The target is a bacterial tRNA-specific adenosine deaminase, an enzyme that converts adenosine to inosine in tRNA. The site combines loops with neighboring helices and offers both hydrophobic and charged side chains. The binder is a 125-residue nanobody, and both chains are numbered sequentially, without an antibody numbering scheme. Every structure and binding outcome here comes from computation, not experiment.

Target sequence: MNDNYYMRLAMKQAKAAAKEGEVPIGAVIVKNGKVIARAHNRRNASKNAVGHAEVLAIQRACKKTGDWRLSGCTLYVTLEPCVMCLGACYNARLPRVVFGAYDLSGEGCVQLAEQIGTTLNHHLELCGGVEEEACSDMLTEFFKQKRQK

Starting nanobody: QVQLQESGGGLVQAGGSLRLSCAASGRIDDNYVMGWFRQAPGKEREFVATINLRTGVPYYTDSVKGRFTISRDNAKNTVYLQMNSLKPDDTAVYYCAAEDPEDRYGRTAKAFDYWGQGTQVTVSS

In silico complex, binder last:
């Protein structure tokens, strides 16, 4: 299975978020070719400032593996992580994070991740643009419909 | 509501430089993302660079990273693309684009609502 396959699984989670009225952001965590956690954005439903798809997926993966470290795992998320979620990924010792759409609003982590470089105790590979158009289209459609209300 | 006017295109030899400008008018403020796309003959319009007008945070396509620099002058409602070390593969029509504030996700052409008419950049070997 390749990165496109797992990103499409994250997109299914994003679609579930949209059906609940949440911004359509979804995530999966994969270890040894198996999905060990799935989550989607739930900030509004849970009134939780940290209820991001990435954080929820990390929590579920840690519970599944019985370890706070997610060694050998890859996180797939449909939108460029924010600063909080980048921090969560470092804390979980994730070696690899893959995202779909870029967050041009200024809240995305790409520039910050480049500035961090090798200064932290853990190296994280951050790769973007996987299924970029499809991930971007979901967000565009969601906000177009929301503007009409 | 937003009008975009490009300038600065032209003919240049490989290794040379050009600076493109895009002046924006109408209902535009620093909540917008502006950027550049390009279209070579027979190809799809492709992302080159974007900049968030409020934060100044840029994004670049891989093939131009380190050679092109996008910048903004909000007082003039103008975005610039400084193109250095130009290659024949950079030959294309360059389009300025702007993205609706609520759709600031993604750097594909479909995410952008407003477009200029384009300016030709030709890089000779």
């Amino acid at each position: 299975m390749n990165d496109n396959y797992y990103m499409r699984l994250a997109m299914k989670q994003a679609k579930a978020a949209a059906k609940e009225g949440e911004v359509p952001i979804g995530a999966v965590i994969v270890k040894n070719g198996k999905v060990i956690a799935r989550a989607h954005n739930r900030r509004n439903a849970s009134k939780n400032a940290v209820g991001h798809a990435e954080v929820l997926a990390i929590q579920r993966a840690c519970k599944k593996t019985g370890d706070w470290r997610l060694s050998g795992c890859t996180l797939y998320v449909t939108l460029e992580p924010c600063v909080m979620c980048l921090g969560a990924c470092y804390n979980a010792r994730l070696p690899r994070v893959v995202f779909g759409a870029y967050d041009l609003s200024g809240e995305g982590c790409v520039q910050l991740a480049e500035q961090i470089g090798t200064t932290l105790n853990h190296h994280l590979e951050l790769c973007g643009g996987v299924e970029e158009e499809a991930c971007s289209d979901m967000l565009t459609e969601f906000f177009k419909q929301k503007r009409q209300k | 509501q937003v009008q975009l006017q490009e300038s600065g295109g032209g003919l240049v030899q490989a290794g040379g430089s050009l600076r493109l400008s895009c002046a924006a008018s109408g209902r535009i403020d620093d909540n917008y993302v502006m950027g550049w796309f390009r279209q070579a003959p027979g190809k799809e319009r492709e992302f080159v660079a974007t900049i968030n007008l409020r934060t100044g945070v840029p994004y670049y396509t891989d093939s131009v990273k380190g050679r092109f620099t996008i910048s903004r002058d909000n007082a003039k409602n103008t975005v610039y693309l400084q193109m250095n070390s130009l290659k024949p593969d950079d030959t294309a029509v360059y389009y300025c684009a702007a993205e609706d504030p609520e759709d600031r996700y993604g750097r594909t052409a479909k995410a952008f609502d407003y477009w200029g008419q384009g300016t030709q950049v030709t890089v000779s070997s």

At the outset, the binder's CDR2 lies against the target loop around Leu104, while CDR3 reaches the helix running from Glu132 to Arg147. Each round mutates the best design so far, the incumbent, and is compared with it.

Round 1 pairs N52I with G106S, and the predicted effect on binding is strongly unfavorable. The variant cannot be placed reliably on the target. Binder Asn52, in CDR2, had hydrogen-bonded to the backbone of target Leu104 and Ser105, which an isoleucine side chain cannot do. Binder Gly106, in CDR3, had shared a backbone hydrogen bond with target Tyr102. Either change could be responsible, and the starting design stays.

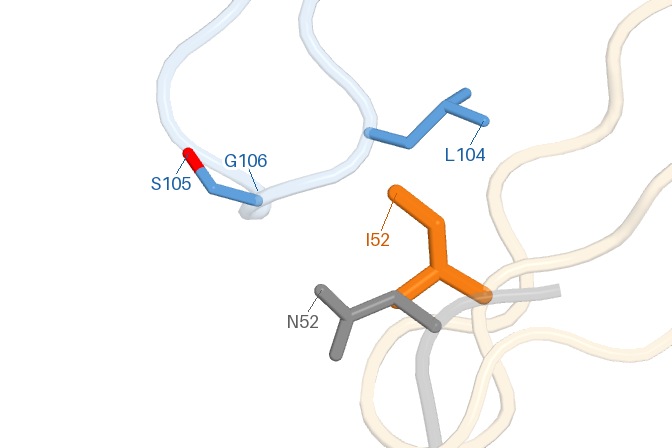
N52I beside target Leu104, Ser105 and Gly106, with the old side chain gray, the new one orange and target residues blue. Only one of the repeated predictions is pictured each time, with dashes for its possible hydrogen bonds; the text goes by what most predictions agree on, which may be fewer bonds.

Round 2 combines P101A with G106S, both in CDR3, and is predicted to improve binding greatly. Pro101 had no steady contact, whereas the alanine grazes target Leu104 and Ser105. Binder Ser106 gives up the bond to target Tyr102 for light contact with Leu104, Ser136 and Thr140. Binder Arg107 gains contact with target Leu104, though salt bridges to target Glu114 and Arg147 disappear. These exchanges hardly explain so large a gain; replacing a proline and a glycine may let the loop settle differently. Both mutations are kept, and serine's acceptance here points suspicion at N52I in round 1.

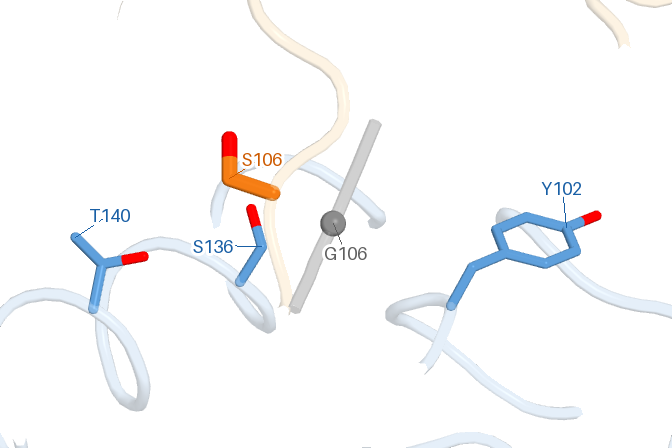
G106S with target Tyr102, Ser136 and Thr140.

In round 3, R104T with Y105E is expected to weaken binding severely. No dependable pose emerges. Binder Arg104 had made backbone hydrogen bonds with target Leu104 and Ser105, and binder Tyr105 had nestled against target Leu79, Asp103, Leu139 and Phe143. Glutamate would bring a negative charge into that largely hydrophobic pocket, beside an aspartate, a plausible reason for the loss.

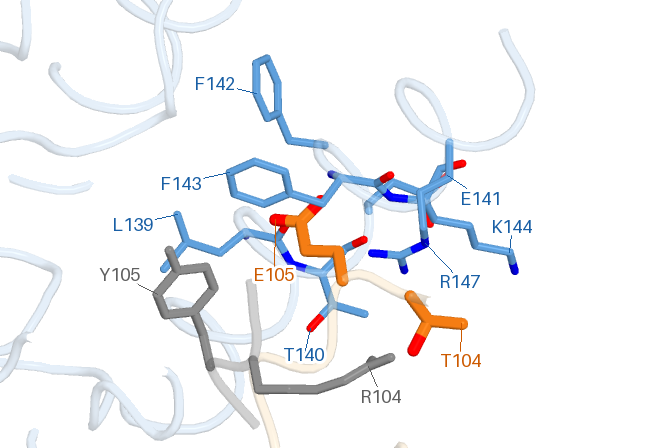
Y105E and R104T laid onto the earlier design's pose, near target Leu139, Phe143 and Arg147.

With round 4's R54Q, A101T and R107W, the nanobody is predicted to rank far below the incumbent as a binder. Again its position is unresolved. Binder Arg54, in CDR2, had hydrogen-bonded to the backbone of target Ser105, while binder Arg107 had rested against target Tyr102 and Leu104 and formed a salt bridge with Glu132. Tryptophan cannot supply that charge, and threonine adds branching at binder position 101, but their effects cannot be separated.

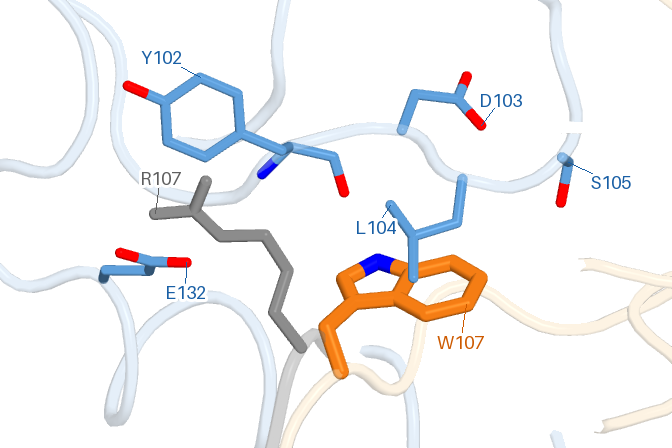
R107W laid onto the earlier design's pose, near target Tyr102, Leu104 and Glu132.

Round 5 brings N52S and Y105D, with a strongly unfavorable predicted effect. No convincing complex forms. Serine may be too short to reach the target backbone as Asn52 does, and aspartate, like glutamate, offers charge where the pocket had an aromatic ring.

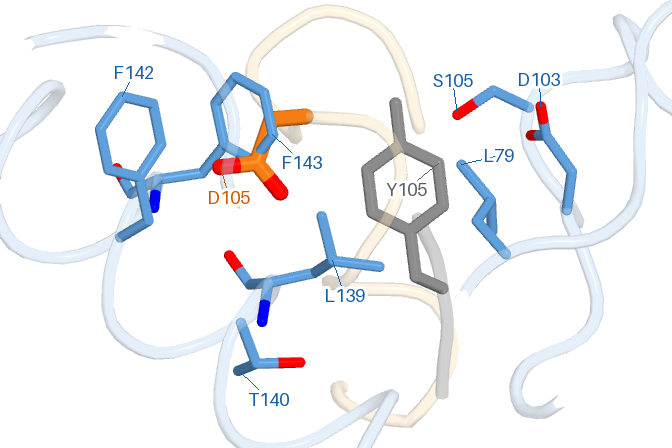
Y105D laid onto the earlier design's pose, among target Leu79, Asp103, Leu139 and Phe143.

Round 6 tries P58T, E99V and S106G, which are predicted to reduce binding. Binder position 58 only brushes target Gln111 before and after, and position 99 has no steady contact either way. Glycine restores the backbone bond to target Tyr102, but binder Arg107 loses its contact with Leu104. Recovering a hydrogen bond need not improve a design, and the round 2 incumbent stands.

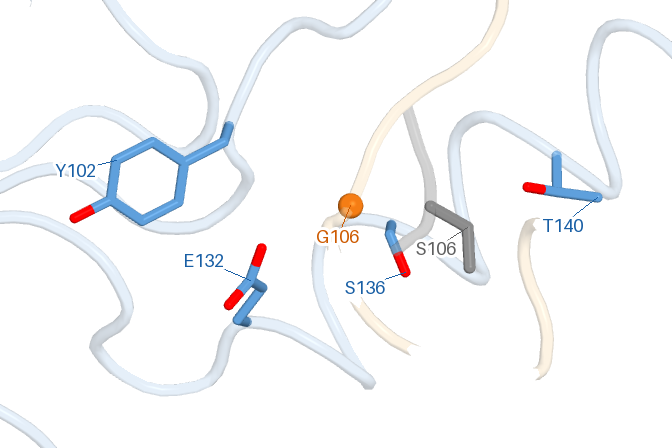
S106G with target Tyr102, Glu132, Ser136 and Thr140.

In round 7, V57Y with A101S is expected to weaken binding sharply. Binder Val57, in CDR2, had leaned on target Gln111; tyrosine keeps that contact, reaches Val110 and hydrogen-bonds to the Gln111 backbone. Binder Ser101 makes the same light contacts as alanine, while binder Thr55 loses touch with target Gly106. The contacts do not account for a drop this large.

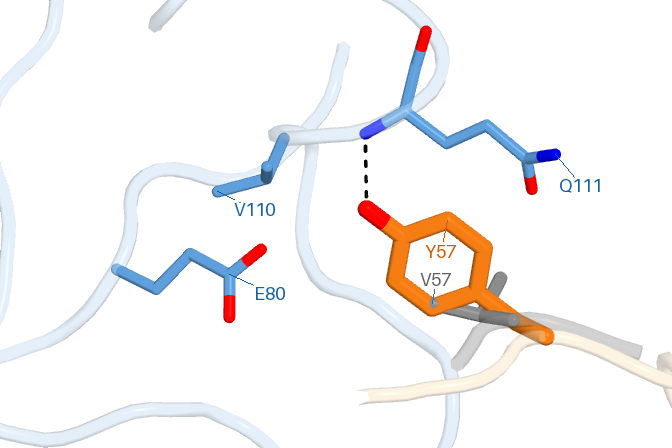
V57Y with target Glu80, Val110 and Gln111.

With D103N and T108R in round 8, the nanobody is predicted to rank above the incumbent as a binder. Binder Asn103 lies against target Phe143 just as the aspartate did, now without a charge. Arg108 retains the threonine's contact with target Glu133 and adds a salt bridge to Asp137. A long, positive side chain plausibly suits this acidic stretch of helix, although the gain belongs to the pair. Binder Tyr105 also regains a hydrogen bond from its backbone to target Ser136. Both mutations carry forward.

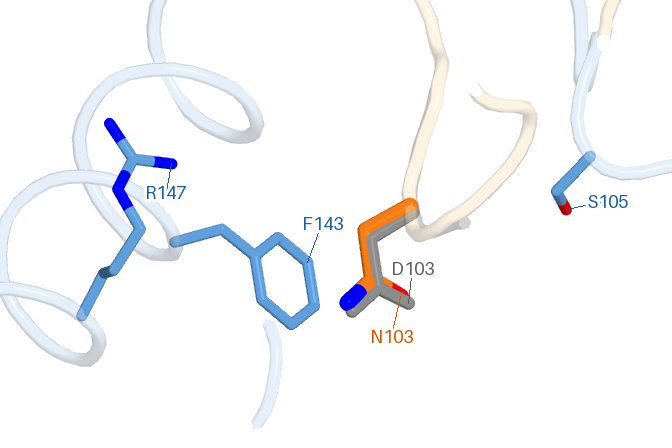
D103N with target Ser105, Phe143 and Arg147.

Round 9 introduces Y105R and F112L, and the predicted effect is strongly unfavorable. The variant has no trustworthy placement. Binder Phe112 had only skimmed target Leu104, so losing Tyr105 is the likelier cause. Positive charge seems no better suited to its pocket than negative charge.

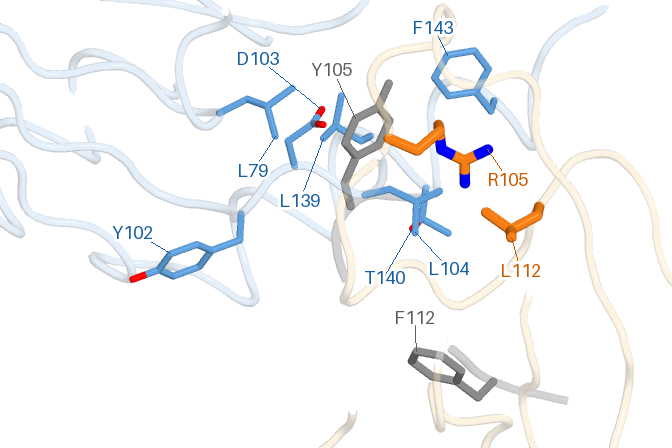
Y105R and F112L with target Leu79, Leu104, Leu139 and Phe143.

Round 10's Y105S and S106N are predicted to reduce binding. Binder Ser105 makes a backbone hydrogen bond with target Leu104 but abandons the tyrosine's pocket contacts. Binder Asn106 turns a light touch into hydrogen bonds with target Thr140 and the Ser136 backbone. Those polar gains apparently cannot make up for the missing ring.

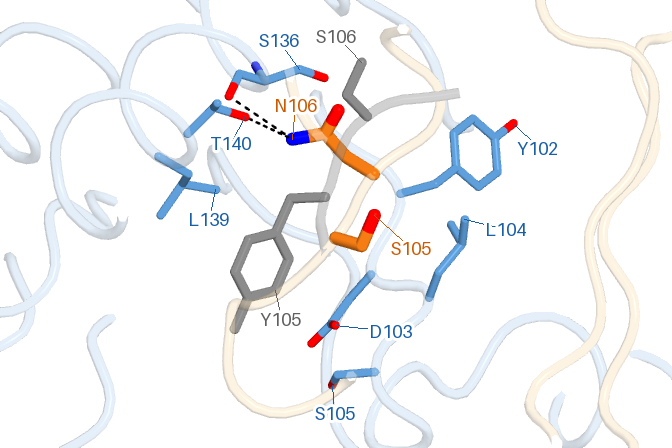
Y105S and S106N with target Leu104, Ser136, Leu139 and Thr140.

In round 11, N103S with Y105L is expected to weaken binding greatly. Binder Ser103 stays against target Phe143 and adds a hydrogen bond to Arg147. Leucine, however, loses the pocket contacts and instead bonds through its backbone to target Leu104. Hydrophobicity alone seems insufficient here, though the contacts do not explain why this variant falls further than the previous one.

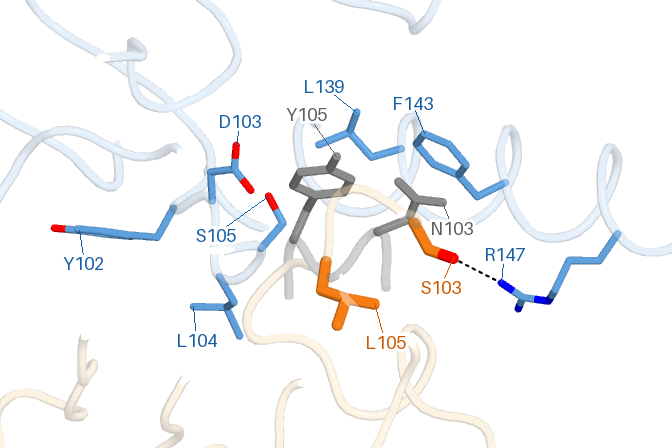
Y105L and N103S with target Leu104, Leu139, Phe143 and Arg147.

With round 12's M34I, E99V and S106D, the nanobody is expected to rank above the incumbent as a binder. Positions 34, in CDR1, and 99, in CDR3, have no steady target contact before or after. Binder Asp106 sits more firmly against target Ser136 than serine did, despite the like charge of nearby Asp137. Binder Lys110 gains a salt bridge to Asp137, and Arg108 a hydrogen bond to the Glu133 backbone. These basic neighbors may offset the repulsion, but no single mutation can be credited. All three are kept.

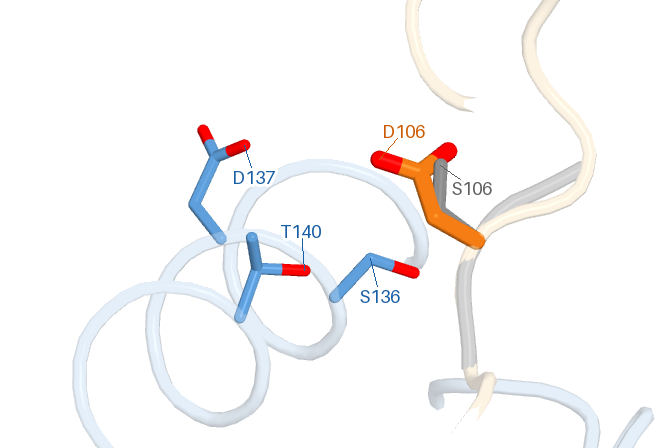
S106D with target Ser136, Asp137 and Thr140.

Round 13 makes T50R, R108S and F112Y, with a strongly unfavorable predicted effect. Binder Arg50 presses against target Leu104, which threonine only grazed, while Tyr112 loses the phenylalanine's faint contact there. Ser108 forfeits the salt bridges to target Glu133 and Asp137. Binder Val33 also leaves Leu104, and Asn52 loses its bonds to the target backbone, so both the loop and the helix appear less well held.

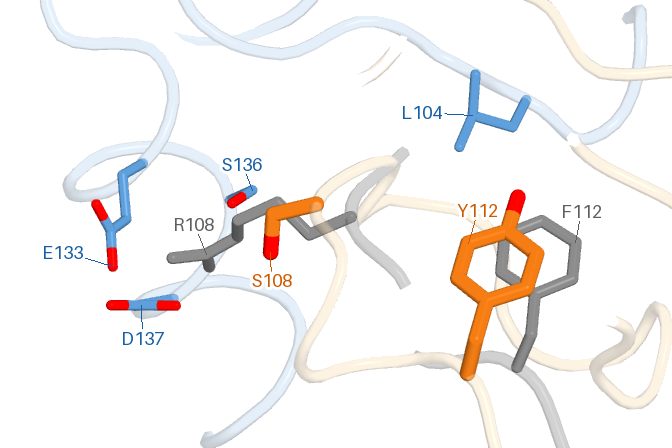
R108S and F112Y with target Leu104, Glu133, Ser136 and Asp137.

Round 14's A101Y and Y105I are predicted to reduce binding sharply. Binder Tyr101 rests against target Ser105 but lacks the backbone hydrogen bond that alanine makes to it in the incumbent, and binder Asn103 and Arg104 lose their bonds to that serine too. Isoleucine touches target Leu139 and Thr140 but misses Leu79, Asp103 and Phe143. Extra bulk at 101 and an incompletely filled pocket may both contribute.

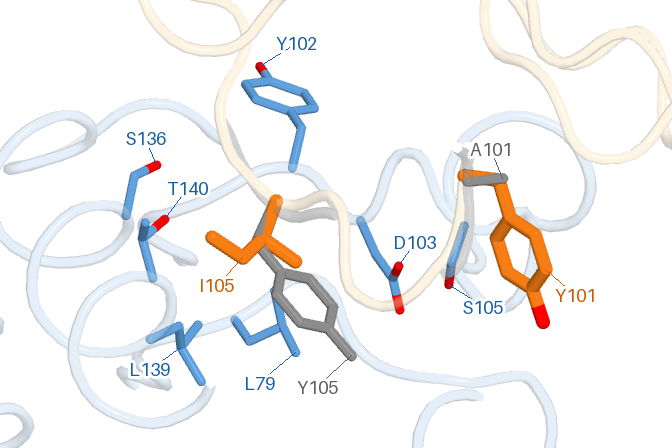
Y105I and A101Y with target Leu79, Ser105, Leu139 and Thr140.

In round 15, I34M, Y105F and R108T are expected to weaken binding. Binder position 34 remains away from the target. Phenylalanine preserves the tyrosine's pocket contacts, though the backbone bond to target Ser136 goes. Binder Thr108 has no steady contact, surrendering the arginine's hold on target Glu133 and Asp137. That loss could explain the decline, so the value of the tyrosine hydroxyl stays uncertain.

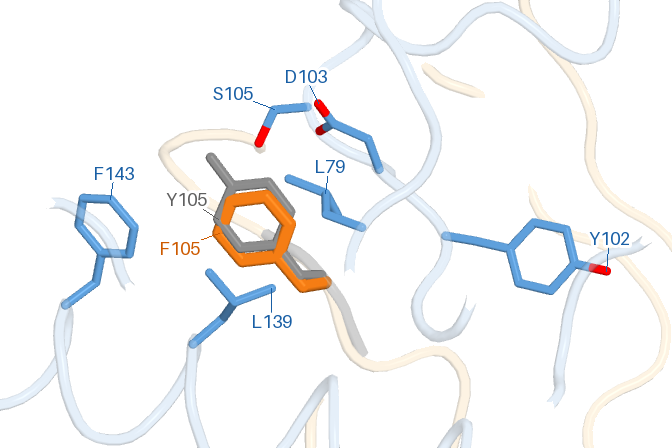
Y105F with target Leu79, Asp103, Leu139 and Phe143.

The best design is therefore the one from round 12, carrying M34I, E99V, P101A, D103N, G106D and T108R relative to the start. It is predicted to bind far better than the starting nanobody, with a confidently modelled interface.

Final nanobody: QVQLQESGGGLVQAGGSLRLSCAASGRIDDNYVIGWFRQAPGKEREFVATINLRTGVPYYTDSVKGRFTISRDNAKNTVYLQMNSLKPDDTAVYYCAAVDAENRYDRRAKAFDYWGQGTQVTVSS

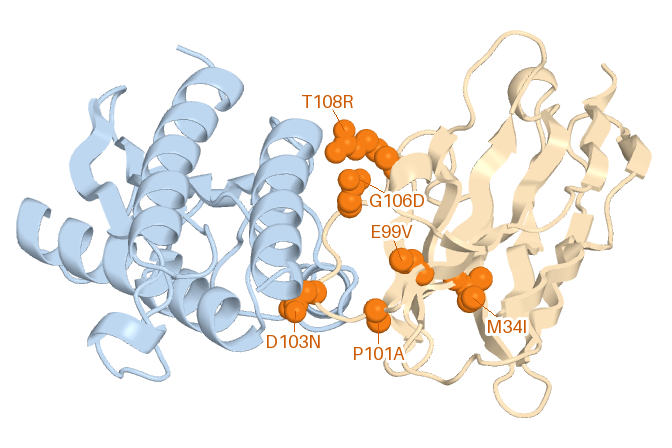
The final complex, with the target pale blue, the binder pale orange and side chains that differ from the start as orange spheres.

For this target, the predictions favor an aromatic ring at binder position 105, against target Leu79, Asp103, Leu139 and Phe143. Tyrosine is best supported, and only phenylalanine reproduces its packing. They favor Asn52 for bonding to the backbone of target Leu104 and Ser105, with a small Ala101 and with Asn103 and Arg104 also engaging that serine. Along the acidic helix they favor long, basic side chains: binder Arg107 for target Glu132, Arg108 for Glu133 and Asp137, and Lys110 for Asp137. Binder position 106 accommodates serine or aspartate beside target Ser136.

Binder Val33 against target Leu104, Val57 against Gln111, Tyr59 against Glu80 and Tyr102, and Lys65 paired with Glu114 complete the interface, though of these only position 57 is ever varied. The predictions argue against charged, small or aliphatic residues at binder position 105, replacing Asn52, enlarging Ala101 and shortening Arg108. Because every round changes several residues at once, each of these preferences remains an inference.